The target is a STAS-like domain-containing protein from Burkholderiaceae.

Target sequence: MSAEALILSEVEMVRDDTAHAVTPPKGFYGTRSRAFEFRDQIEHLLDSEAQRIIIEFDGVSATQSFIDELLGVLIVHRGAETVRRLVFKGCSDDLKAIIGFVLNDRIEQLEDANAMRSRH

Starting nanobody (VHH), numbered sequentially rather than by an antibody scheme: EVQLVESGGGLVQAGGSLRLSCAASGFLFEIAVFGWYRQAPGKQRVVVASILAFDSTDYPDSVKGRFTISRDNAKNTVYLQMNSLKPEDTAVYYCAKIYVRDLDEPSHWGQGTQVTVSS

In silico complex, binder last:
Amino acid sequence: MSAEALILSEVEMVRDDTAHAVTPPKGFYGTRSRAFEFRDQIEHLLDSEAQRIIIEFDGVSATQSFIDELLGVLIVHRGAETVRRLVFKGCSDDLKAIIGFVLNDRIEQLEDANAMRSRH
Amino acid sequence: EVQLVESGGGLVQAGGSLRLSCAASGFLFEIAVFGWYRQAPGKQRVVVASILAFDSTDYPDSVKGRFTISRDNAKNTVYLQMNSLKPEDTAVYYCAKIYVRDLDEPSHWGQGTQVTVSS
């Protein structure tokens, strides 16, 4: 393995692991306003060359309101396909359930709006 | 348009295994909620497996340990692995996409695939 290949691999791995991650500090997130700064970070990364955005939820618990503002509003703004660019890491079982509900609920909302448009 | 197409049904001896497939299209597959349901002759359609976003699964006691639901996001396909089959497992099996606001009410159904378990 050449020194050039090793350097490129290490730089790309560090950039992929850290430069494209949003990591709310550990704790409980109960309100929509707590989500604004993290959604802004995700949106900036989505506007960049990043292929995938990692959201680190290790040690994070949250209400449905927080998750909806963070992720639900995000996909309403940018479209359902945005979910394919997100990676959710460190989620508790409770948080997985909330995220799954919020994303599906908002995607179902978008699908209903699209069906109405097709009829007109 | 949401489409769900089941395949893999057939005739199998008691104690045997069968894998059902459900090819899905027309929606964002990766986070959707799916279930497998079955309907025996003269009976109501009942859930036998469900899979949530992030692959959490649930099963009624009648099939727990014998049936496994899974998904392959790359292939947009949901599977039902059925092991240790019994004659009482004979039914038409349906794949369904399930509303998150009402987990008792599927939004879309496949057309079903027949599974017959002979004794």
């Amino acid at each position: 393995m050449s020194a050039e290949a090793l350097i490129l691999s290490e730089v790309e791995m560090v950039r992929d692991d850290t430069a494209h991650a949003v990591t709310p500090p550990k704790g409980f997130y109960g309100t929509r306003s707590r989500a604004f700064e993290f959604r802004d970070q995700i949106e900036h990364l989505l506007d960049s060359e990043a292929q995938r955005i990692i959201i680190e939820f290790d040690g994070v618990s949250a209400t449905q309101s927080f998750i909806d503002e963070l992720l639900g509003v995000l996909i309403v703004h940018r479209g359902a396909e945005t979910v394919r660019r997100l990676v959710f890491k460190g989620c508790s079982d409770d948080l997985k359930a909330i995220i799954g509900f919020v994303l599906n609920d908002r995607i179902e909302q978008l699908e209903d709006a699209n069906a109405m448009r097709s009829r007109h | 348009e949401v489409q769900l197409v089941e395949s893999g049904g057939g005739l199998v001896q008691a104690g045997g295994s069968l894998r059902l497939s459900c090819a899905a299209s027309g929606f964002l597959f990766e986070i959707a909620v799916f279930g497998w349901y079955r309907q025996a002759p003269g009976k109501q359609r009942v859930v036998v497996a469900s899979i949530l976003a992030f692959d959490s699964t649930d099963y009624p006691d009648s099939v727990k340990g014998r049936f496994t639901i899974s998904r392959d996001n790359a292939k947009n396909t949901v599977y039902l692995q059925m092991n240790s089959l019994k004659p009482e497992d004979t039914a038409v099996y349906y794949c369904a996409k399930i509303y998150v606001r009402d987990l008792d009410e599927p939004s879309h159904w496949g057309q079903g695939t027949q599974v017959t378990v002979s004794s």

All structures and binding outcomes here are predictions from modeled interfaces, not measurements.

Round 1 tries V100→S in the binder's CDR3, where valine rests against the target's F101, N104 and D105. With this change, the binder's hold is predicted to loosen. The pose shifts, and serine hydrogen-bonds to target E108 and stays against N104 but leaves F101 and D105. The new polar bonds probably don't repay the lost packing, so the starting sequence remains the working design.

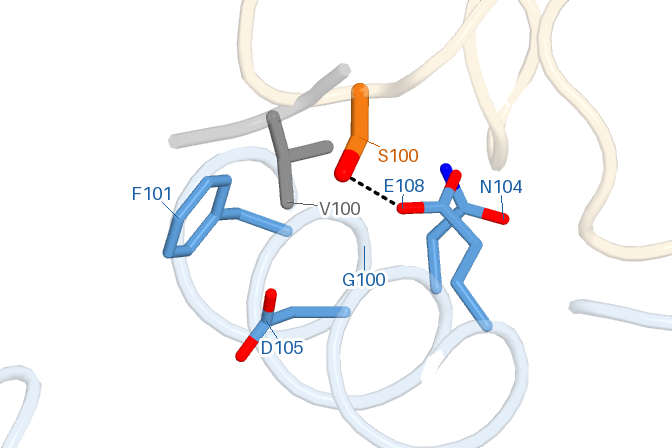
V100→S near target F101, N104, D105 and E108, with the old side chain gray, the new one orange and target residues blue. These views use one predicted model apiece and draw its polar contacts as dashes; the text goes by what most predictions agree on, which may be fewer bonds.

Round 2 combines F54→E/V100→H. The binder's F54, in CDR2, lies against target F88, K96 and I99, while V100 covers target F101, N104 and D105. Against the working design, this variant loses heavily on predicted affinity. No reliable pose emerges. Putting a charge on a largely nonpolar patch could be costly, but this round can't separate the two changes.

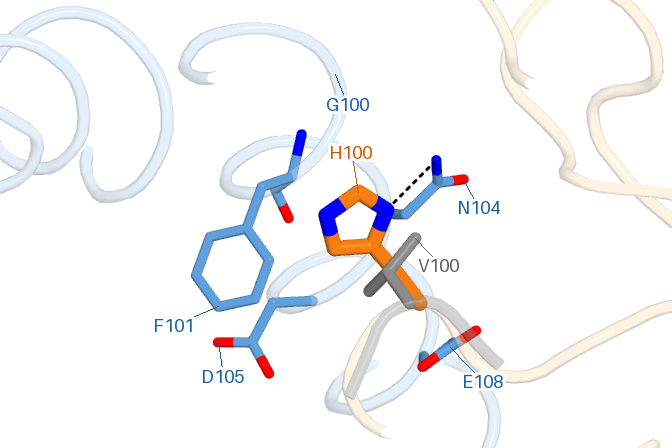
V100→H with target G100, F101, N104, D105 and E108.

Round 3 makes A32→N in CDR1, where alanine only grazes target N104. Predicted engagement of the target wanes. Asparagine also just brushes N104, while binder F27 gains contact with target A80 and E81, and binder L28 with target I107. These contacts don't explain the loss.

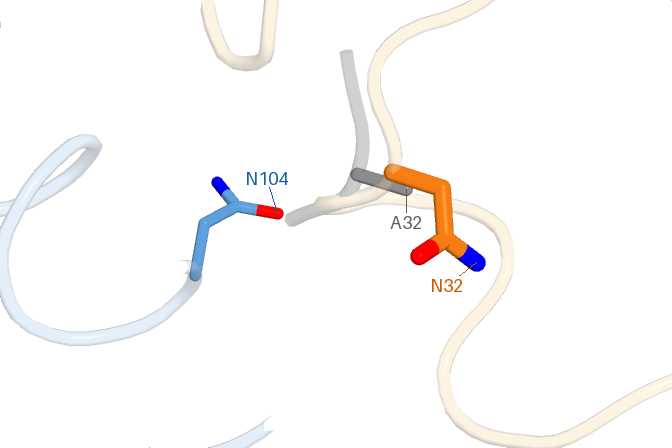
A32→N beside target N104.

Round 4 tests L28→F, at a CDR1 leucine that sits on target A80, V83 and R84. Modeling suggests that the binder gains affinity. Phenylalanine keeps those partners, reaches target I107 and adds a backbone hydrogen bond to E111. Elsewhere, binder F54 meets target G100, and binder K97 forms a salt bridge with target E108. The larger ring likely fills this mostly nonpolar surface better, and F28 joins the working design.

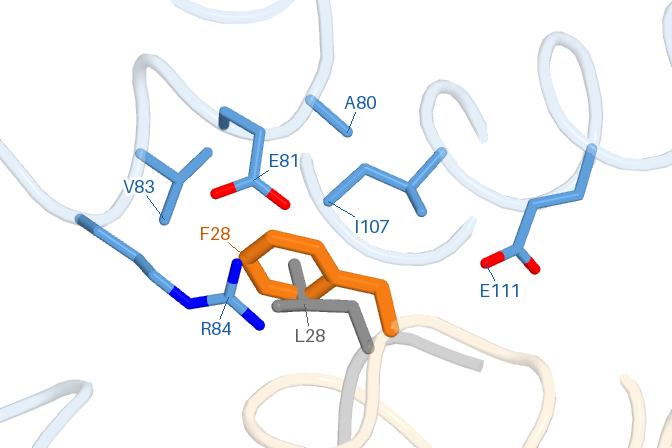
L28→F among target A80, V83, R84, I107 and E111.

Round 5 follows with F28→M, replacing the ring that lies across target A80, V83, R84 and I107. Provided methionine is present, the hold is expected to loosen. It keeps the same partners and the backbone bond to target E111, but binder I31 leaves target L103 and binder K97 loses its salt bridge. A flexible chain may brace the loop less well than a ring does.

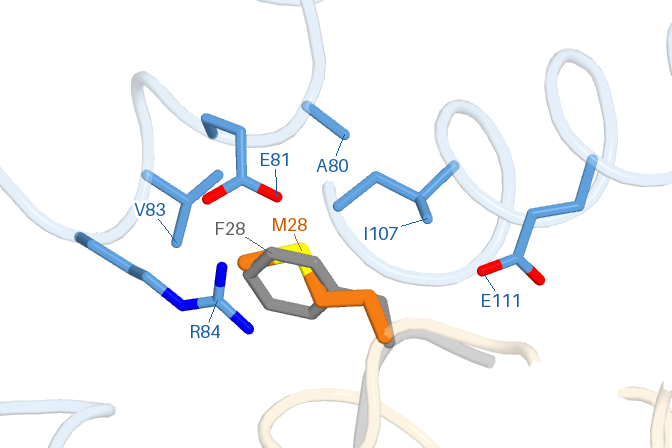
F28→M with target A80, V83, R84, I107 and E111.

Round 6 tries R101→Y in CDR3, where arginine leans on target D105 and forms a salt bridge with it. The variant falls far behind the working design on predicted affinity. Tyrosine lies against target G100, F101 and N104 instead, and binder F54 loses target K96. Aromatic packing seems a poor substitute for the charge pair.

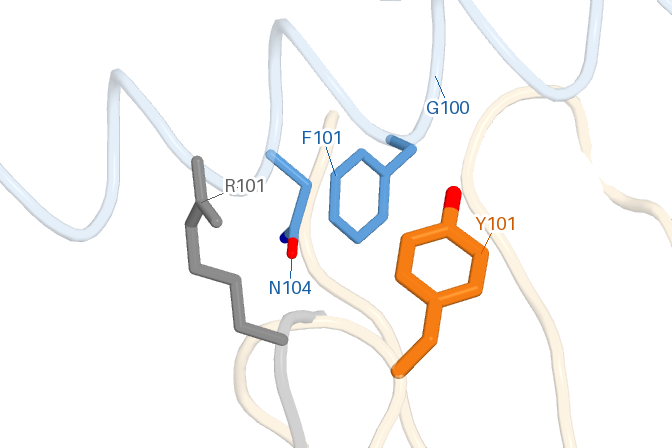
R101→Y near target G100, F101 and N104, with the old binder overlaid on the new pose.

Round 7 makes A53→K in CDR2, at an alanine that scarcely reaches target G100. Computed engagement drops sharply. The variant has no dependable pose, so its contacts can't be read. One possibility is that a long, charged side chain doesn't fit so close to the target helix.

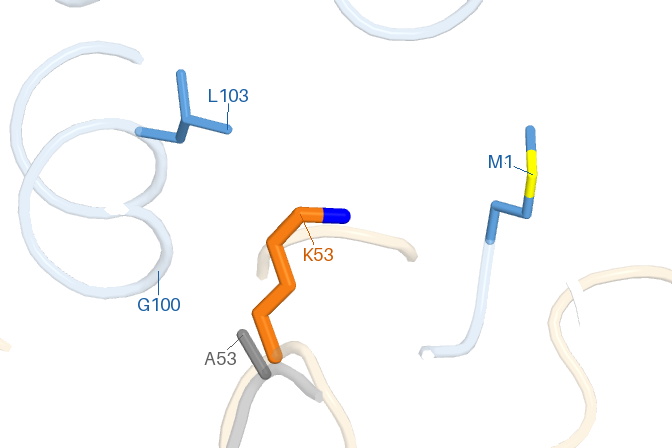
A53→K with target M1, G100 and L103.

Round 8 tests F54→Q, where the ring currently contacts target K96, I99 and G100. According to the modeling, the binder loses a great deal of affinity. It can't be placed on the target with confidence. Since this change comes alone, it suggests that the patch needs a hydrophobic partner, perhaps specifically an aromatic one.

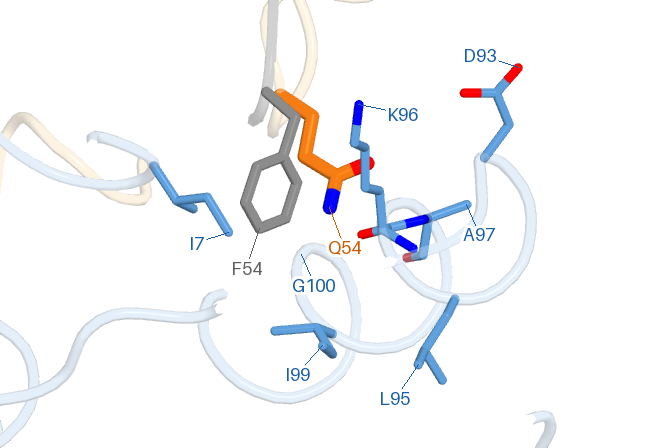
F54→Q overlaid on the earlier design's pose, near target K96, I99 and G100.

Round 9 reverses a CDR1 charge with E30→R. The glutamate touches target L8 and forms a salt bridge with R84. With arginine there, the predicted hold loosens. The new residue only skims target I7, L8 and R84. Binder F28 picks up target E81, and at target E108 a backbone hydrogen bond from binder V100 replaces the K97 salt bridge. The likeliest cost is trading attraction to target R84 for a like charge.

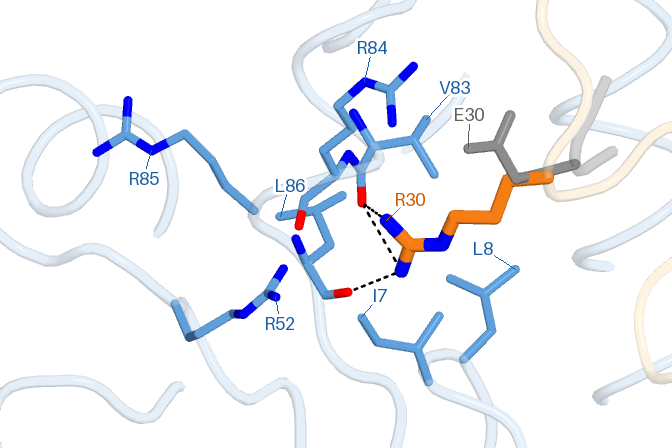
E30→R with target I7, L8 and R84.

Round 10 tries S56→R, at a CDR2 serine with no consistent target contact. Against the working design, this variant wins on predicted affinity. Arginine reaches target A97, binder Y99 hydrogen-bonds to target D112, and binder V100 gains a backbone bond to target E108. Binder F54 leaves target G100, and the K97 salt bridge goes. The benefit may come from the longer reach or from CDR3 resettling. R56 is carried forward with F28.

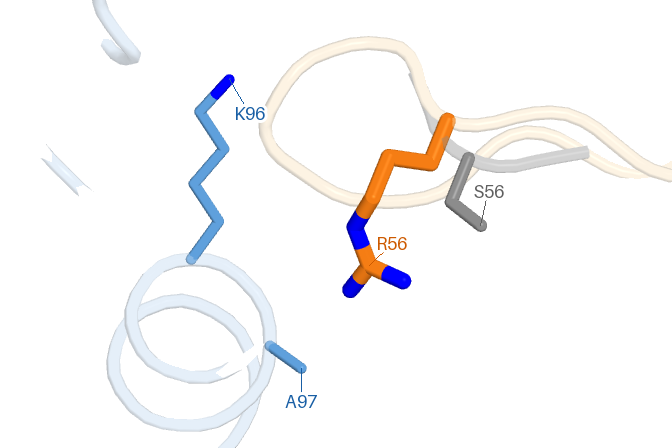
S56→R beside target K96 and A97.

Round 11 makes I31→L in CDR1. Isoleucine contacts target L8, L103, N104 and I107, with a backbone hydrogen bond to N104. Predicted engagement persists about unchanged. Leucine keeps that bond but rests only on L103, and binder F54 loses target L8. The position apparently tolerates either aliphatic shape, and the working design keeps I31.

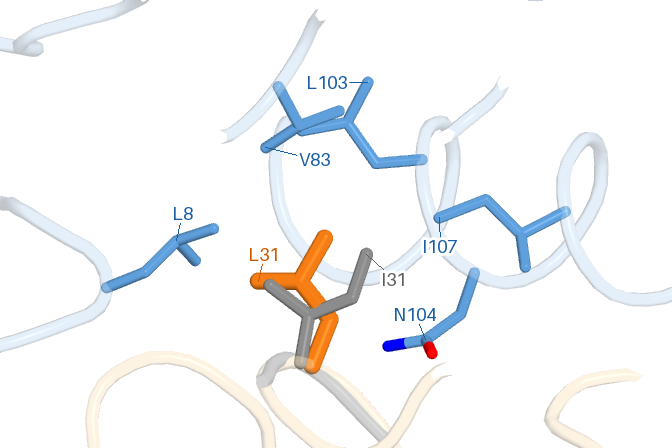
I31→L among target L8, V83, L103, N104 and I107.

Round 12 tests R101→Y with R56 now in place. Binder R101 lies against target F101 and D105 and pairs with the latter's charge. Modeling suggests a large loss of affinity. Tyrosine keeps target F101 and hydrogen-bonds to the backbone of A97, but gives up D105. The hydrogen bonds from binder Y99 and V100 also disappear. As in round 6, the missing salt bridge is a likely cause.

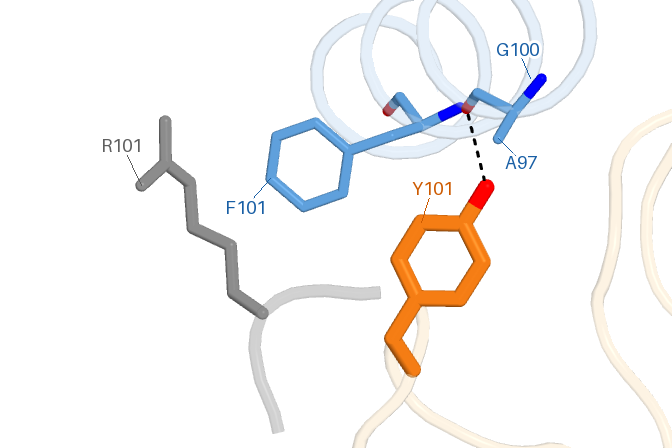
R101→Y near target A97, G100 and F101, with the old binder superposed on the new pose.

Round 13 pairs Y99→R/R101→L in CDR3. Tyrosine contacts target E108 and hydrogen-bonds to D112, while arginine holds target F101 and D105. Provided both changes are present, the hold is expected to loosen. Binder R99 stays on E108 and forms a salt bridge with D112, whereas L101 retains only target F101. Losing D105 plausibly outweighs the new bridge, though neither change is isolated here.

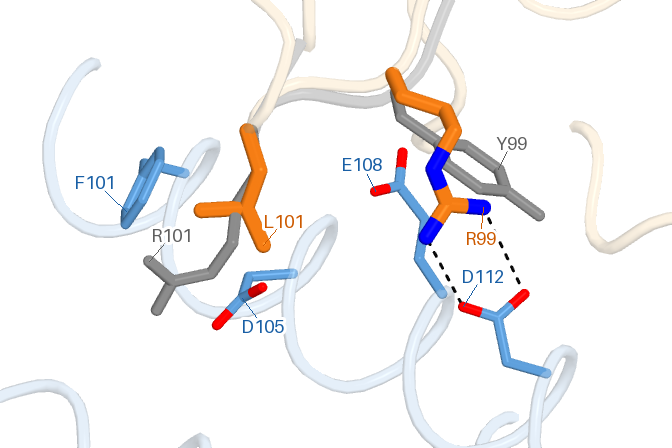
Y99→R/R101→L with target F101, D105, E108 and D112.

Round 14 makes F28→L, removing the ring from target A80, V83, R84 and I107. The variant trails the working design on predicted affinity. Leucine reaches only A80 and R84 and lacks the backbone bond to target E111, although binder K97 now pairs with that glutamate. As round 4 implies, leucine seems too small to span this surface.

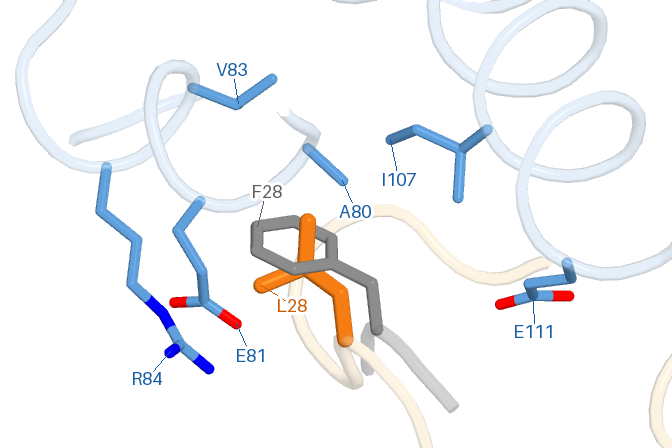
F28→L among target A80, V83, R84, I107 and E111.

Round 15 tries F27→N, at a CDR1 residue in only glancing contact with target E111. Modeled engagement weakens. Asparagine brushes target R84, and binder R101 gains a backbone bond to target E108. However, binder F28 loses target V83 and its bond to E111, and binder I31 stops packing against target N104. F27 may therefore help by holding its neighbors in place.

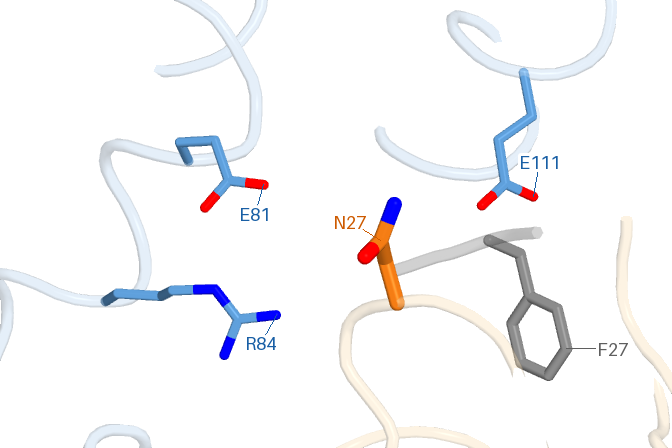
F27→N with target E81, R84 and E111.

Round 16 combines F54→I/V100→N. Phenylalanine sits against target L8, F88, K96 and I99, and valine against target F101, N104 and D105, with a backbone bond to E108. Modeling points to a steep fall in affinity. There is no trustworthy pose to inspect, and the cause could be the missing ring, the polar replacement for valine, or both.

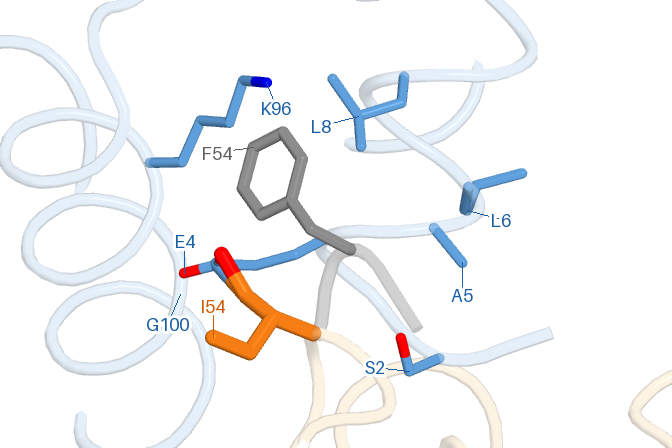
F54→I with target L6, L8, K96 and G100.

Round 17 pairs I31→L/Y99→R. Isoleucine touches target L8, L103, N104 and I107, and tyrosine lies along target E108 and hydrogen-bonds to D112. With both changes present, the hold is predicted to tighten. L31 settles on target V83 and L103 and keeps the backbone bond to N104, while R99 contacts target E108 and forms a salt bridge with D112. Binder F54 loses target L8. Since I31→L alone is about neutral, arginine facing this acidic stretch probably supplies the gain, though it may need leucine alongside it. Both changes enter the working design.

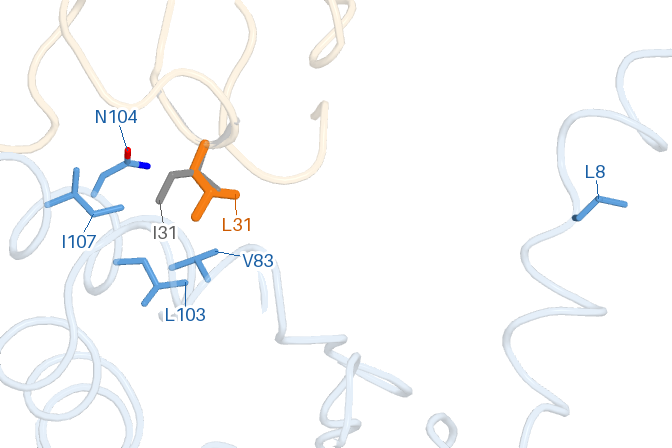
I31→L with target L8, V83, L103, N104 and I107.

Round 18 tests R99→P/R101→N, replacing the arginines that pair with target D112 and D105, respectively. Against the working design, the variant loses on predicted affinity. Proline hardly reaches target E108, while asparagine keeps target F101 and hydrogen-bonds to D105. Binder L31 leaves target V83, and binder F54 gains target L6 and G100. The lost salt bridges are the likely cost, and proline may also distort the loop, but the effects can't be separated.

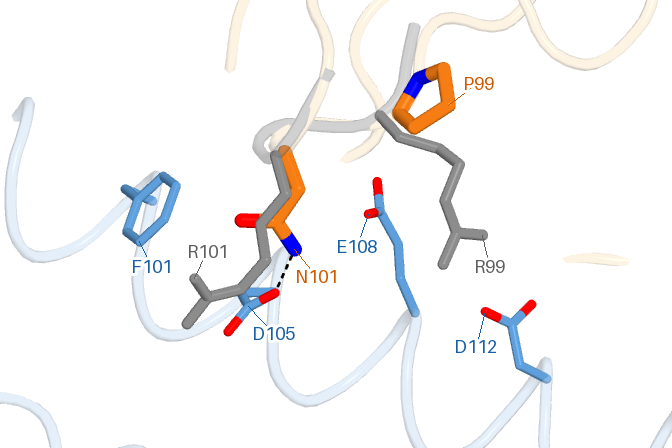
R99→P/R101→N near target F101, D105, E108 and D112.

Round 19 makes V100→M, where valine fits against target F101, N104 and D105 and has a backbone bond to E108. Predicted engagement declines. Methionine keeps F101 and N104 but loses D105 and that bond. Elsewhere, binder A53 meets target G100, binder F54 meets target L6, and binder K97 pairs with target E108. Taken with the serine result, this suggests that the site prefers a side chain that is both compact and nonpolar.

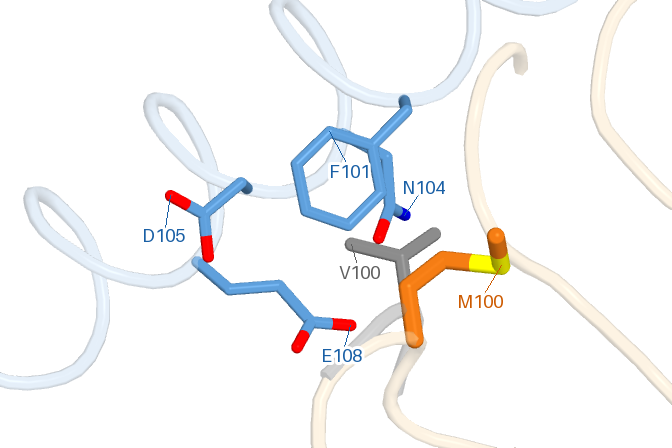
V100→M with target F101, N104, D105 and E108.

The best design overall is the one from round 17. It carries L28→F/I31→L/S56→R/Y99→R and ranks far above the start in predicted binding.

Its sequence: EVQLVESGGGLVQAGGSLRLSCAASGFFFELAVFGWYRQAPGKQRVVVASILAFDRTDYPDSVKGRFTISRDNAKNTVYLQMNSLKPEDTAVYYCAKIRVRDLDEPSHWGQGTQVTVSS

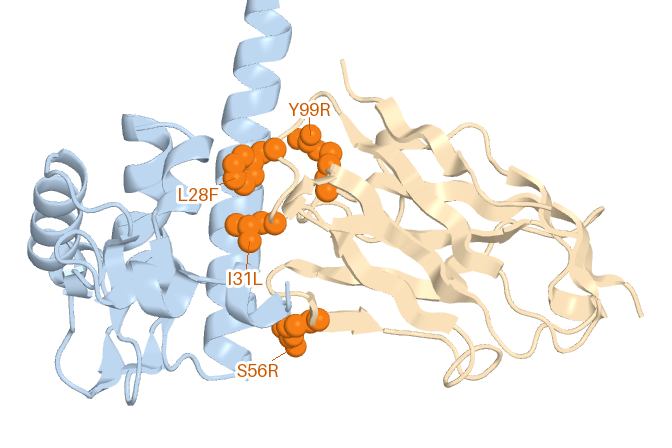
The whole final complex, with the target pale blue, the binder pale orange and side chains that differ from the start as orange spheres.

For this target, the predictions favor a binder that combines aromatic anchors with well-placed charges on a mostly helical surface. Phenylalanine is preferred over leucine or methionine at binder position 28, where it spans target A80, V83, R84 and I107. It is also preferred at 54, against target F88, K96 and I99. Leucine or isoleucine suits binder position 31, beside target L103, and compact valine suits 100, against target F101, N104 and D105.

The favored charges complement the target's: binder E30 faces target R84, binder R99 faces target D112, and binder R101 faces target D105. Arginine at binder position 56 is favored too, although its contact with target A97 isn't among those of the final model.

The predictions argue against polar replacements for binder F54 or V100, a longer side chain at 100, reversing the charge at 30, and giving up R101, especially for tyrosine. They also favor keeping binder F27, A32 and A53. These residues make little direct contact, yet the change tried at each lowers predicted affinity, most severely with lysine at 53.